Mutations in an antibody Fv designed against a hydrogenase maturation protease

Target, a hydrogenase maturation protease from Ectothiorhodospira: MGVLVIGIGSPFGEDTLGWEAVETLPPISGVNTLTLDRPGAGLIEAMKEQHSVILVDAMDAGGPPGAVHALSMDDLVHPDTTVSSHNLGVVGALALGKAMGVLPPTVHIIGIQMGSTPMPDEIRKSALARIHQQIRDWIS

Starting Fv: VH: QVQLQQPGAELVKPGASVKLSCKASGYTFTSHFMHWVKQRPGRGLEWIGRIYPLFDVTAYNEKFKSKATLQVDKPSSTAYMQLSSLTSEDSAVYYCARLDVPPTHGLDYWGQGTTLTVSS VL: QAVVTQESALTTSPGETVTLTCRSSTGAITIINYANWVQEKPDHLFTGLIGGNNIRFPGVPARFSGSLIGDKAALTITGGQTEDEAIYFCALYQNQIMVFGGGTKLTVL

Computed backbone of the complex, before any changes:
């Protein structure tokens, strides 16, 4: 039972939420964590030969900032979810990995809704807690 | 420019508690994890734990969970480690060290260490 | 829990290339471990050298490089200098837990 949780983000502005979520996750037996700086195709390499991967990334789906969405690969190909400049890198990389037949058997995605302004600390803290709970739910 | 200031020495009695300080300057204190490390002669380095100052989120080495408590004071940019129920096994040099952000994710700046002596 | 193993001591000469290694008891060291290398000089002077397996911190001389070789992490000093005499620790970050190696004492003669 190997699970890899990958936080995706960058060092600038509010684009650190995926990193913060993964870095603040309480240690869980059998779970490894990794943070990546907008990896592009490097995401496929990080996921390669993993059985189960959970991705944590910011998204822009038009919802309230801090909203947490639990997604699957099937959700990402749905017309209503072809959204967000942030998901372009992740969705494109995932599509490529699927076409190459190298994705793990299990891929889960957690999207956190970004806003146009800095997210208040209390909303960020609440979003992180919801992300951690979703990860625990999938692992158990 | 990044500096982590620690007191040079602390002398305490067995059974007491002590609160070791680490004052950070030269960067945004809440943007980086702070780690704590124990060094005894012949024992190398032992990782104690870390704290994310923005949200007071901690993680500990299981060996130290009942011994150490990590805290921060954001206004003074100071990290603290409280050690409880002190014994001679706790006599050591204790360091704070900053974790750089991804992708480097390594301990880039270290304090000079506090030598803790638990009197016999 | 992981045991991180390093050479206890190595000797080199000025101008020579030396490689220090770091090995984990739990398996191959990969990008998830963020191997980092720290230098300890006399009187407990600790300085970070490398993080993320291979990324030098600002101000670290270019003669220091980090890499993953086979199952191990490595610190290579190309053209070592007398001032590089120090103890070098590797640390592996795994499941939000950091584990230090025993340290390698490098002597430069």
């Amino acid at each position: 039972m190997g699970v890899l949780v990958i936080g995706i983000g960058s060092p600038f502005g509010e684009d650190t939420l995926g990193w913060e979520a993964v870095e603040t996750l309480p240690p869980i037996s059998g779970v490894n964590t990794l943070t990546l700086d907008r990896p592009g195709a490097g995401l496929i390499e990080a996921m390669k030969e993993q059985h189960s991967v959970i991705l944590v990334d910011a998204m822009d789906a038009g919802g309230p900032p801090g909203a947490v969405h639990a997604l699957s690969m099937d959700d990402l190909v749905h017309p209503d979810t072809t959204v967000s400049s942030h998901n372009l890198g992740v969705v494109g990389a995932l599509a490529l990995g699927k076409a190459m037949g190298v994705l793990p058997p299990t891929v889960h995605i957690i999207g956190i809704q970004m806003g146009s302004t800095p997210m208040p600390d209390e909303i960020r803290k609440s979003a992180l807690a919801r992300i951690h709970q979703q990860i625990r739910d999938w692992i158990s | 420019q990044v500096q982590l200031q620690q007191p040079g020495a602390e002398l305490v009695k067995p059974g007491a508690s002590v609160k070791l300080s680490c004052k950070a300057s030269g960067y945004t204190f809440t943007s980086h994890f702070m780690h704590w490390v124990k060094q005894r002669p012949g024992r190398g380095l032992e990782w104690i734990g870390r704290i994310y100052p923005l949200f007071d989120v901690t993680a500990y080495n299981e060996k130290f969970k009942s011994k150490a408590t990590l805290q921060v004071d954001k206004p003074s940019s100071t990290a603290y480690m409280q050690l409880s129920s002190l014994t001679s096994e706790d006599s050591a040099v204790y360091y704070c060290a900053r974790l750089d952000v991804p992708p480097t994710h390594g301990l880039d700046y270290w304090g000079q260490g506090t030598t803790l002596t638990v009197s016999s | 829990q992981a045991v991180v193993t390093q050479e206890s001591a190595l000797t080199t000469s000025p101008g020579e290339t030396v490689t220090l290694t770091c090995r984990s008891s739990t398996g191959a060291i990969t990008i998830i471990n963020y191997a980092n290398w720290v230098q300890e000089k006399p009187d407990h002077l600790f300085t970070g050298l490398i993080g993320g397996n291979n990324i030098r911190f600002p101000g670290v001389p270019a003669r220091f490089s980090g890499s993953l070789i086979g199952d191990k992490a490595a610190l290579t000093i190309t053209g070592g200098q007398t001032e590089d005499e120090a103890i070098y620790f590797c640390a592996l970050y795994q499941n939000q837990i950091m584990v230090f190696g025993g340290g390698t004492k490098l002597t430069v003669l």

Numbering is sequential along each chain, and residues not assigned to the heavy or light chain are the target's. The site centres on a helix bearing W19, E20, E23 and T24. Heavy-chain loops cover this helix and reach K125 and L128, while light-chain loops lie along the strand from V31 to T35. All structures and outcomes are computed, not measured, with each effect judged by comparing predicted interfaces.

1. The first candidate has two light-chain mutations, I to L at position 32 and Q to N at position 96. The isoleucine rests against N32 and L34, and the glutamine hydrogen-bonds to the backbone of E23 and L25. The pair is predicted to be highly damaging, so the starting Fv remains the running best. No reliable bound structure emerges, and neither mutation can be blamed individually.

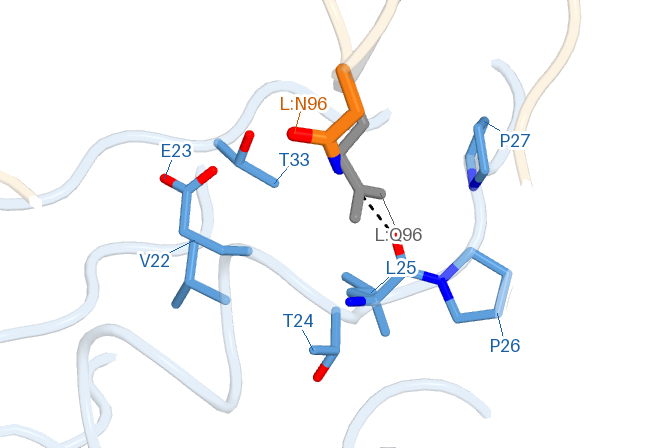
Light-chain Q to N at position 96 near E23 and L25, with the old side chain gray, the new one orange and target residues blue. The close-ups each come from a single predicted structure, whose polar contacts are dashed; only those that persist from model to model count as bonds in the text.

2. Heavy-chain V to S at position 57 replaces a CDR-H2 residue that touches T24. The candidate ranks lower and is dropped. Serine hydrogen-bonds to the T24 backbone and its neighbours gain contacts, but this apparently does not repay the loss of valine's nonpolar packing.

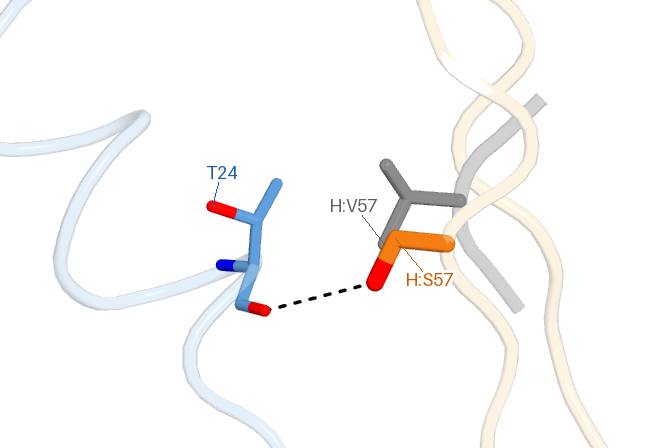
Heavy-chain V to S at position 57, beside T24.

3. Heavy-chain L to R at position 54 alters a CDR-H2 residue that only grazes D121 and R124. Predicted affinity increases greatly, and this becomes the running best. Arginine forms salt bridges with E20 and D121 and lies against R124, while heavy-chain F55 gains contact with D121. Pairing with the carboxylates probably outweighs repulsion from R124.

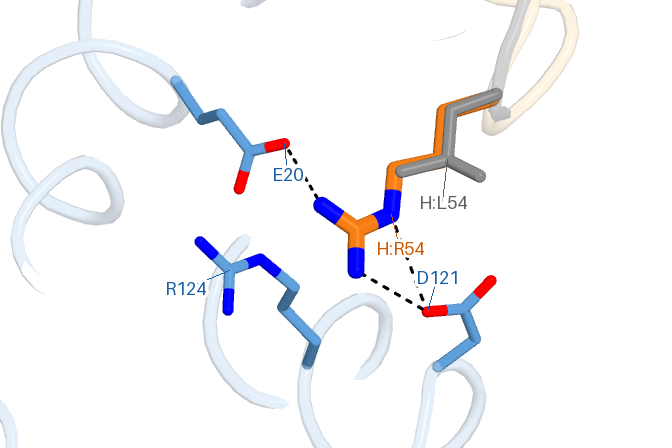
Heavy-chain L to R at position 54, with E20, D121 and R124.

4. Heavy-chain V to G at position 101 removes a CDR-H3 side chain with no consistent target contact. The mutation is predicted to be tolerated, without gain, and is not kept. Glycine likewise makes no lasting contact, and the loss of packing between light-chain I31 and A46 appears to cost little.

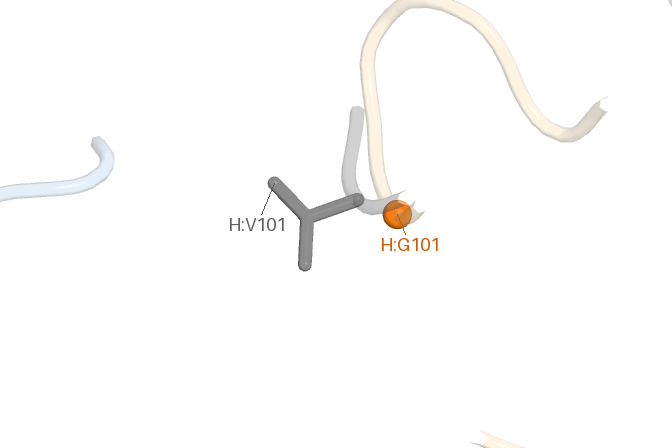
Heavy-chain V to G at position 101, with no target residue near enough to draw.

5. Heavy-chain F to H at position 55 changes the CDR-H2 ring lying across D121, R124, K125 and L128. The predicted effect is strongly negative, and phenylalanine stays. Histidine retains only R124 and K125. A smaller, more polar ring probably covers L128 and the aliphatic parts of the charged residues less well.

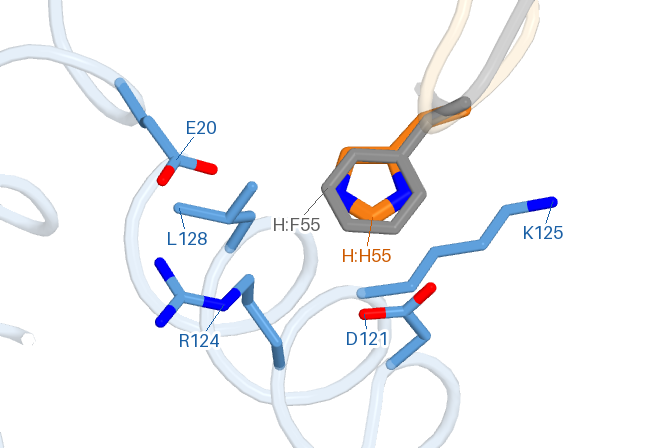
Heavy-chain F to H at position 55, among D121, R124, K125 and L128.

6. This candidate combines heavy-chain F to S at position 33 and P to F at position 103. The original phenylalanine, in CDR-H1, contacts E23 and T24, and the CDR-H3 proline just brushes D37. It ranks far lower and is discarded. Serine hydrogen-bonds to E23, and the new phenylalanine meets W19, T35 and D37. However, heavy-chain R54 loses its salt bridge to D121 and heavy-chain H105 releases E23, so the new contacts may come at the expense of better ones.

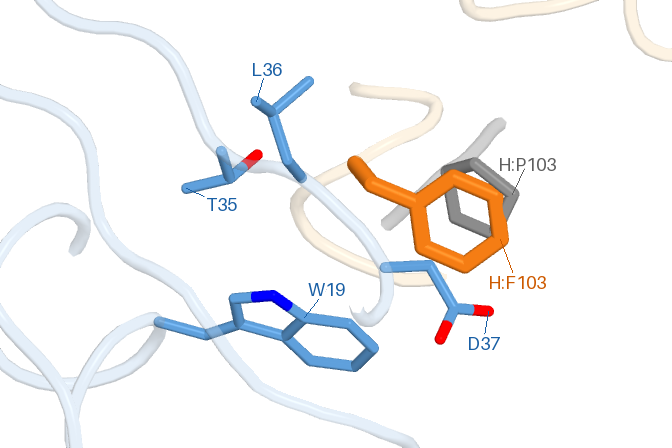
Heavy-chain P to F at position 103, near W19, T35 and D37.

7. Heavy-chain R to Y at position 54 replaces the residue bridging E20 and D121. This is predicted to weaken binding, so arginine is retained. Tyrosine hydrogen-bonds to D121 and rests on D121 and R124, but a neutral ring cannot form salt bridges, which suggests that charge matters here.

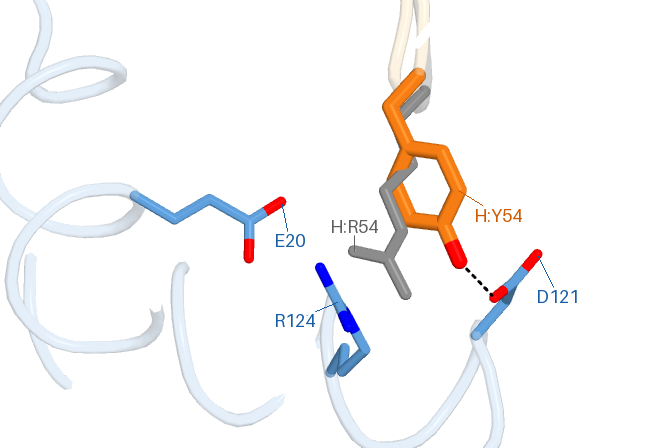
Heavy-chain R to Y at position 54, with E20, D121 and R124.

8. Two light-chain mutations fall in CDR-L1, I to L at position 32 and N to H at position 33. In the running best, the isoleucine touches target N32 and the asparagine has no stable partner. The candidate ranks higher, and both mutations are carried forward. Leucine contacts L34, while histidine makes no persistent contact. Elsewhere, heavy-chain V101 meets W19, heavy-chain P103 meets D37 and light-chain Y93 hydrogen-bonds to E23. The loops may seat better overall, although neither mutation can be credited alone.

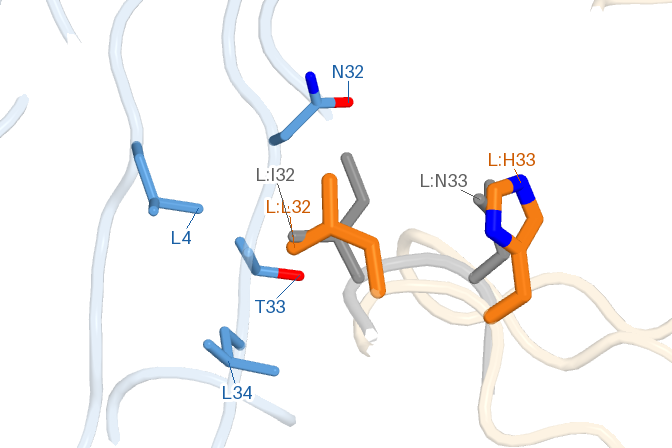
Light-chain I to L at position 32 and N to H at position 33, near target N32, T33 and L34.

9. Light-chain Y to R at position 34 exchanges a CDR-L1 residue that leans on target L34 and hydrogen-bonds to T35. Predicted affinity is essentially unchanged, and the running best stands. Arginine forms a salt bridge with E23 and bonds to the T33 backbone, while heavy-chain H105 loses its hydrogen bond to E23. Gains and losses seem to cancel.

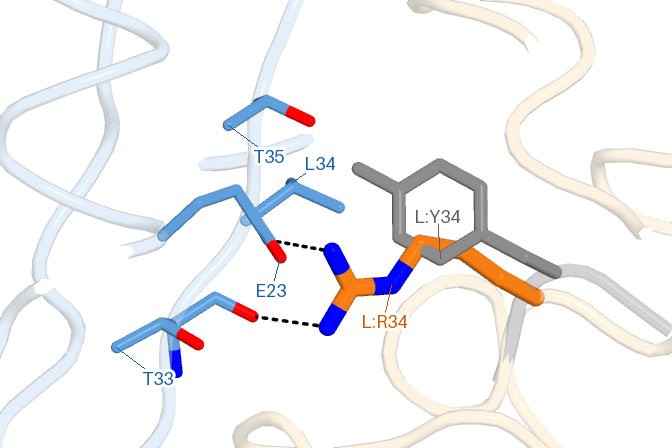
Light-chain Y to R at position 34, with E23, T33, L34 and T35.

10. Heavy-chain R to H at position 50 affects a CDR-H2 hydrogen bond to the E23 backbone. The mutation is predicted to be severely damaging and is rejected. Histidine has no consistent target contact, probably because it is too short, and light-chain Y93 also disengages from E23.

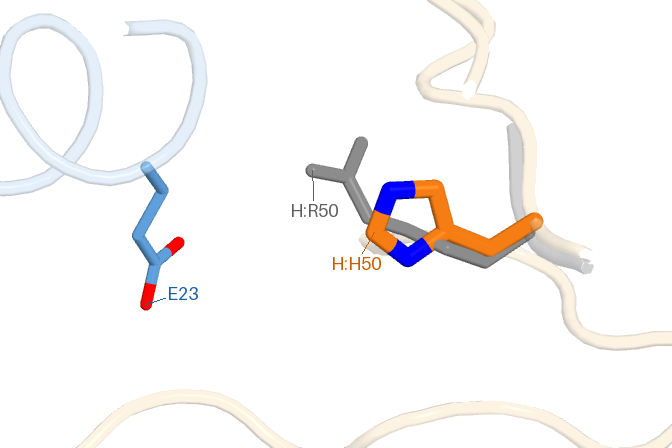
Heavy-chain R to H at position 50, near E23.

11. Heavy-chain R to D at position 54 reverses the charge that pairs with E20 and D121 beside R124. Predicted affinity decreases sharply, and arginine stays. The complex cannot be modelled with confidence, but repulsion from E20 and D121 is a plausible cause, consistent with arginine outranking both leucine and tyrosine.

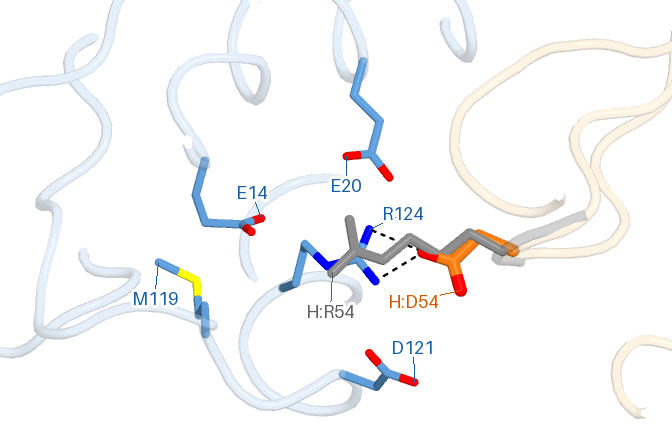
Heavy-chain R to D at position 54, near E20, D121 and R124.

12. Heavy-chain F to N at position 55 puts an amide in place of the ring covering D121, R124, K125 and L128. The candidate ranks much lower and is set aside. Asparagine only skims T24 and L128. Together with the histidine result, this suggests a need for a large nonpolar surface.

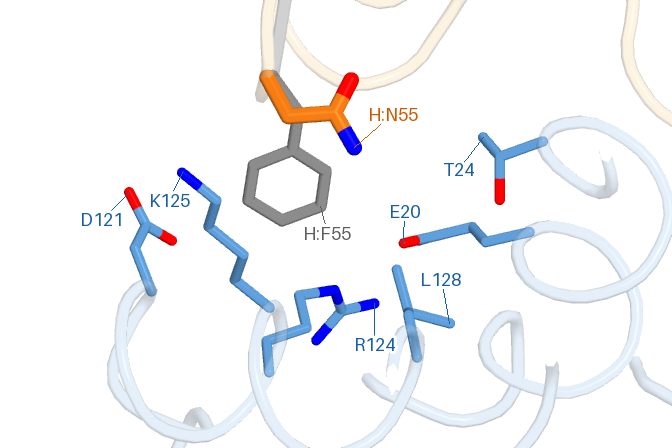
Heavy-chain F to N at position 55, with T24, D121, R124, K125 and L128.

13. Heavy-chain F to N at position 33 replaces the ring resting on E23. The predicted effect is large and negative, leaving the running best unchanged. Asparagine hydrogen-bonds to E23, while light-chain Q96 leaves the E23 and L25 backbone for T33. A polar contact seems a poor substitute for aromatic packing here, in keeping with the serine in candidate 6.

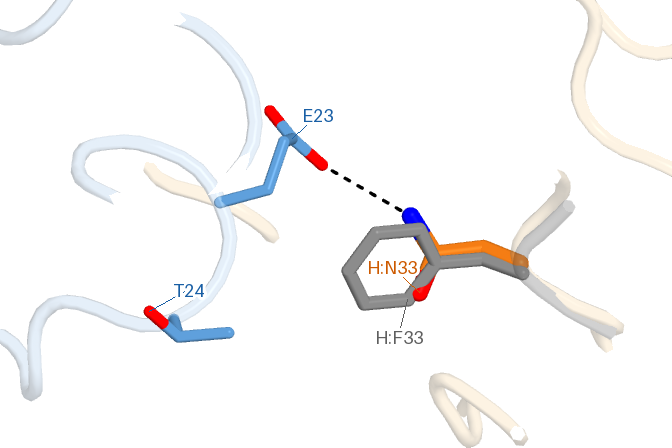
Heavy-chain F to N at position 33, beside E23 and T24.

14. Heavy-chain V to I at position 57 accompanies light-chain Q to N at position 96. The valine touches T24, and the CDR-L3 glutamine bonds to the backbone of E23 and L25. The pair is predicted to weaken binding and is not adopted. Isoleucine keeps the T24 contact, whereas asparagine bonds to the backbone of V22 and E23, and light-chain Y93 loses its hydrogen bond to E23. The shorter amide, shared with candidate 1, is the likelier cause, although neither candidate isolates it.

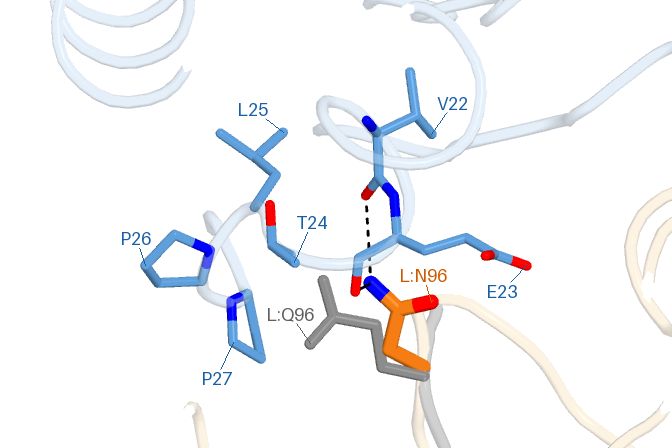
Light-chain Q to N at position 96, with V22, E23 and L25.

15. Heavy-chain Y to W at position 52 is paired with heavy-chain P to Y at position 103. The original tyrosine hydrogen-bonds to E20 and contacts T24, and the proline touches D37. This candidate ranks far lower and is not kept. Tryptophan reaches L128 but lacks the E20 hydrogen bond, and heavy-chain R54 loses its salt bridge to E20. The new tyrosine contacts W19 and L36 and bonds to D37. Disruption around E20 may outweigh these additions, but the two mutations cannot be separated.

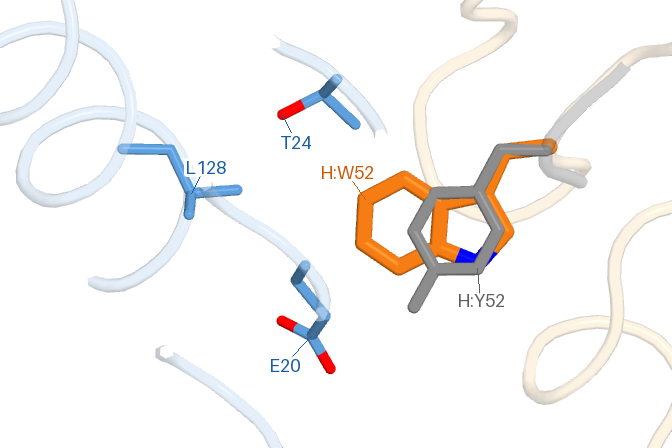
Heavy-chain Y to W at position 52, near E20, T24 and L128.

The overall best is candidate 8, which carries heavy-chain L to R at position 54, light-chain I to L at position 32 and light-chain N to H at position 33. It ranks far above the starting Fv, and its interface is predicted with confidence.

Final Fv: VH: QVQLQQPGAELVKPGASVKLSCKASGYTFTSHFMHWVKQRPGRGLEWIGRIYPRFDVTAYNEKFKSKATLQVDKPSSTAYMQLSSLTSEDSAVYYCARLDVPPTHGLDYWGQGTTLTVSS VL: QAVVTQESALTTSPGETVTLTCRSSTGAITILHYANWVQEKPDHLFTGLIGGNNIRFPGVPARFSGSLIGDKAALTITGGQTEDEAIYFCALYQNQIMVFGGGTKLTVL

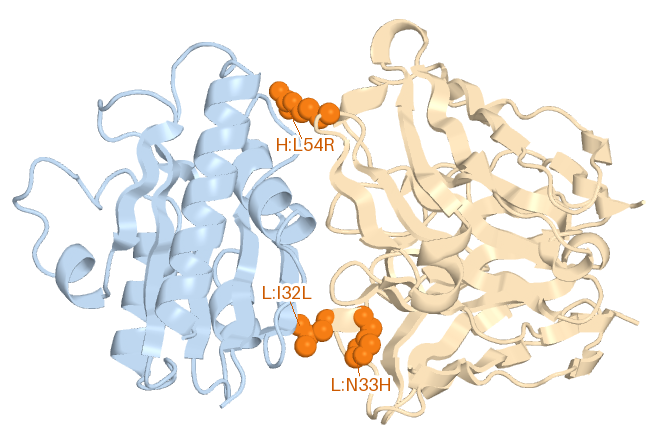
The final complex, with the target pale blue, the Fv pale orange and the mutated side chains as orange spheres.

Against this target, the predictions favor a binder anchored around E20 and E23 and reaching the helix from D121 to L128. On the heavy chain, they favor arginine at position 54 to bridge E20 and D121, a long hydrogen-bond donor at 50, phenylalanine at 33 and 55, and nonpolar packing at 57. With support only from paired mutations, they also favor heavy-chain Y52 and P103 and light-chain L32, H33 and Q96. Glycine at heavy-chain position 101 and arginine at light-chain position 34 are predicted to be tolerated. The predictions argue against negative charge between E20 and D121, smaller polar replacements for the phenylalanines, and added contacts that displace those at E20, E23 or D121.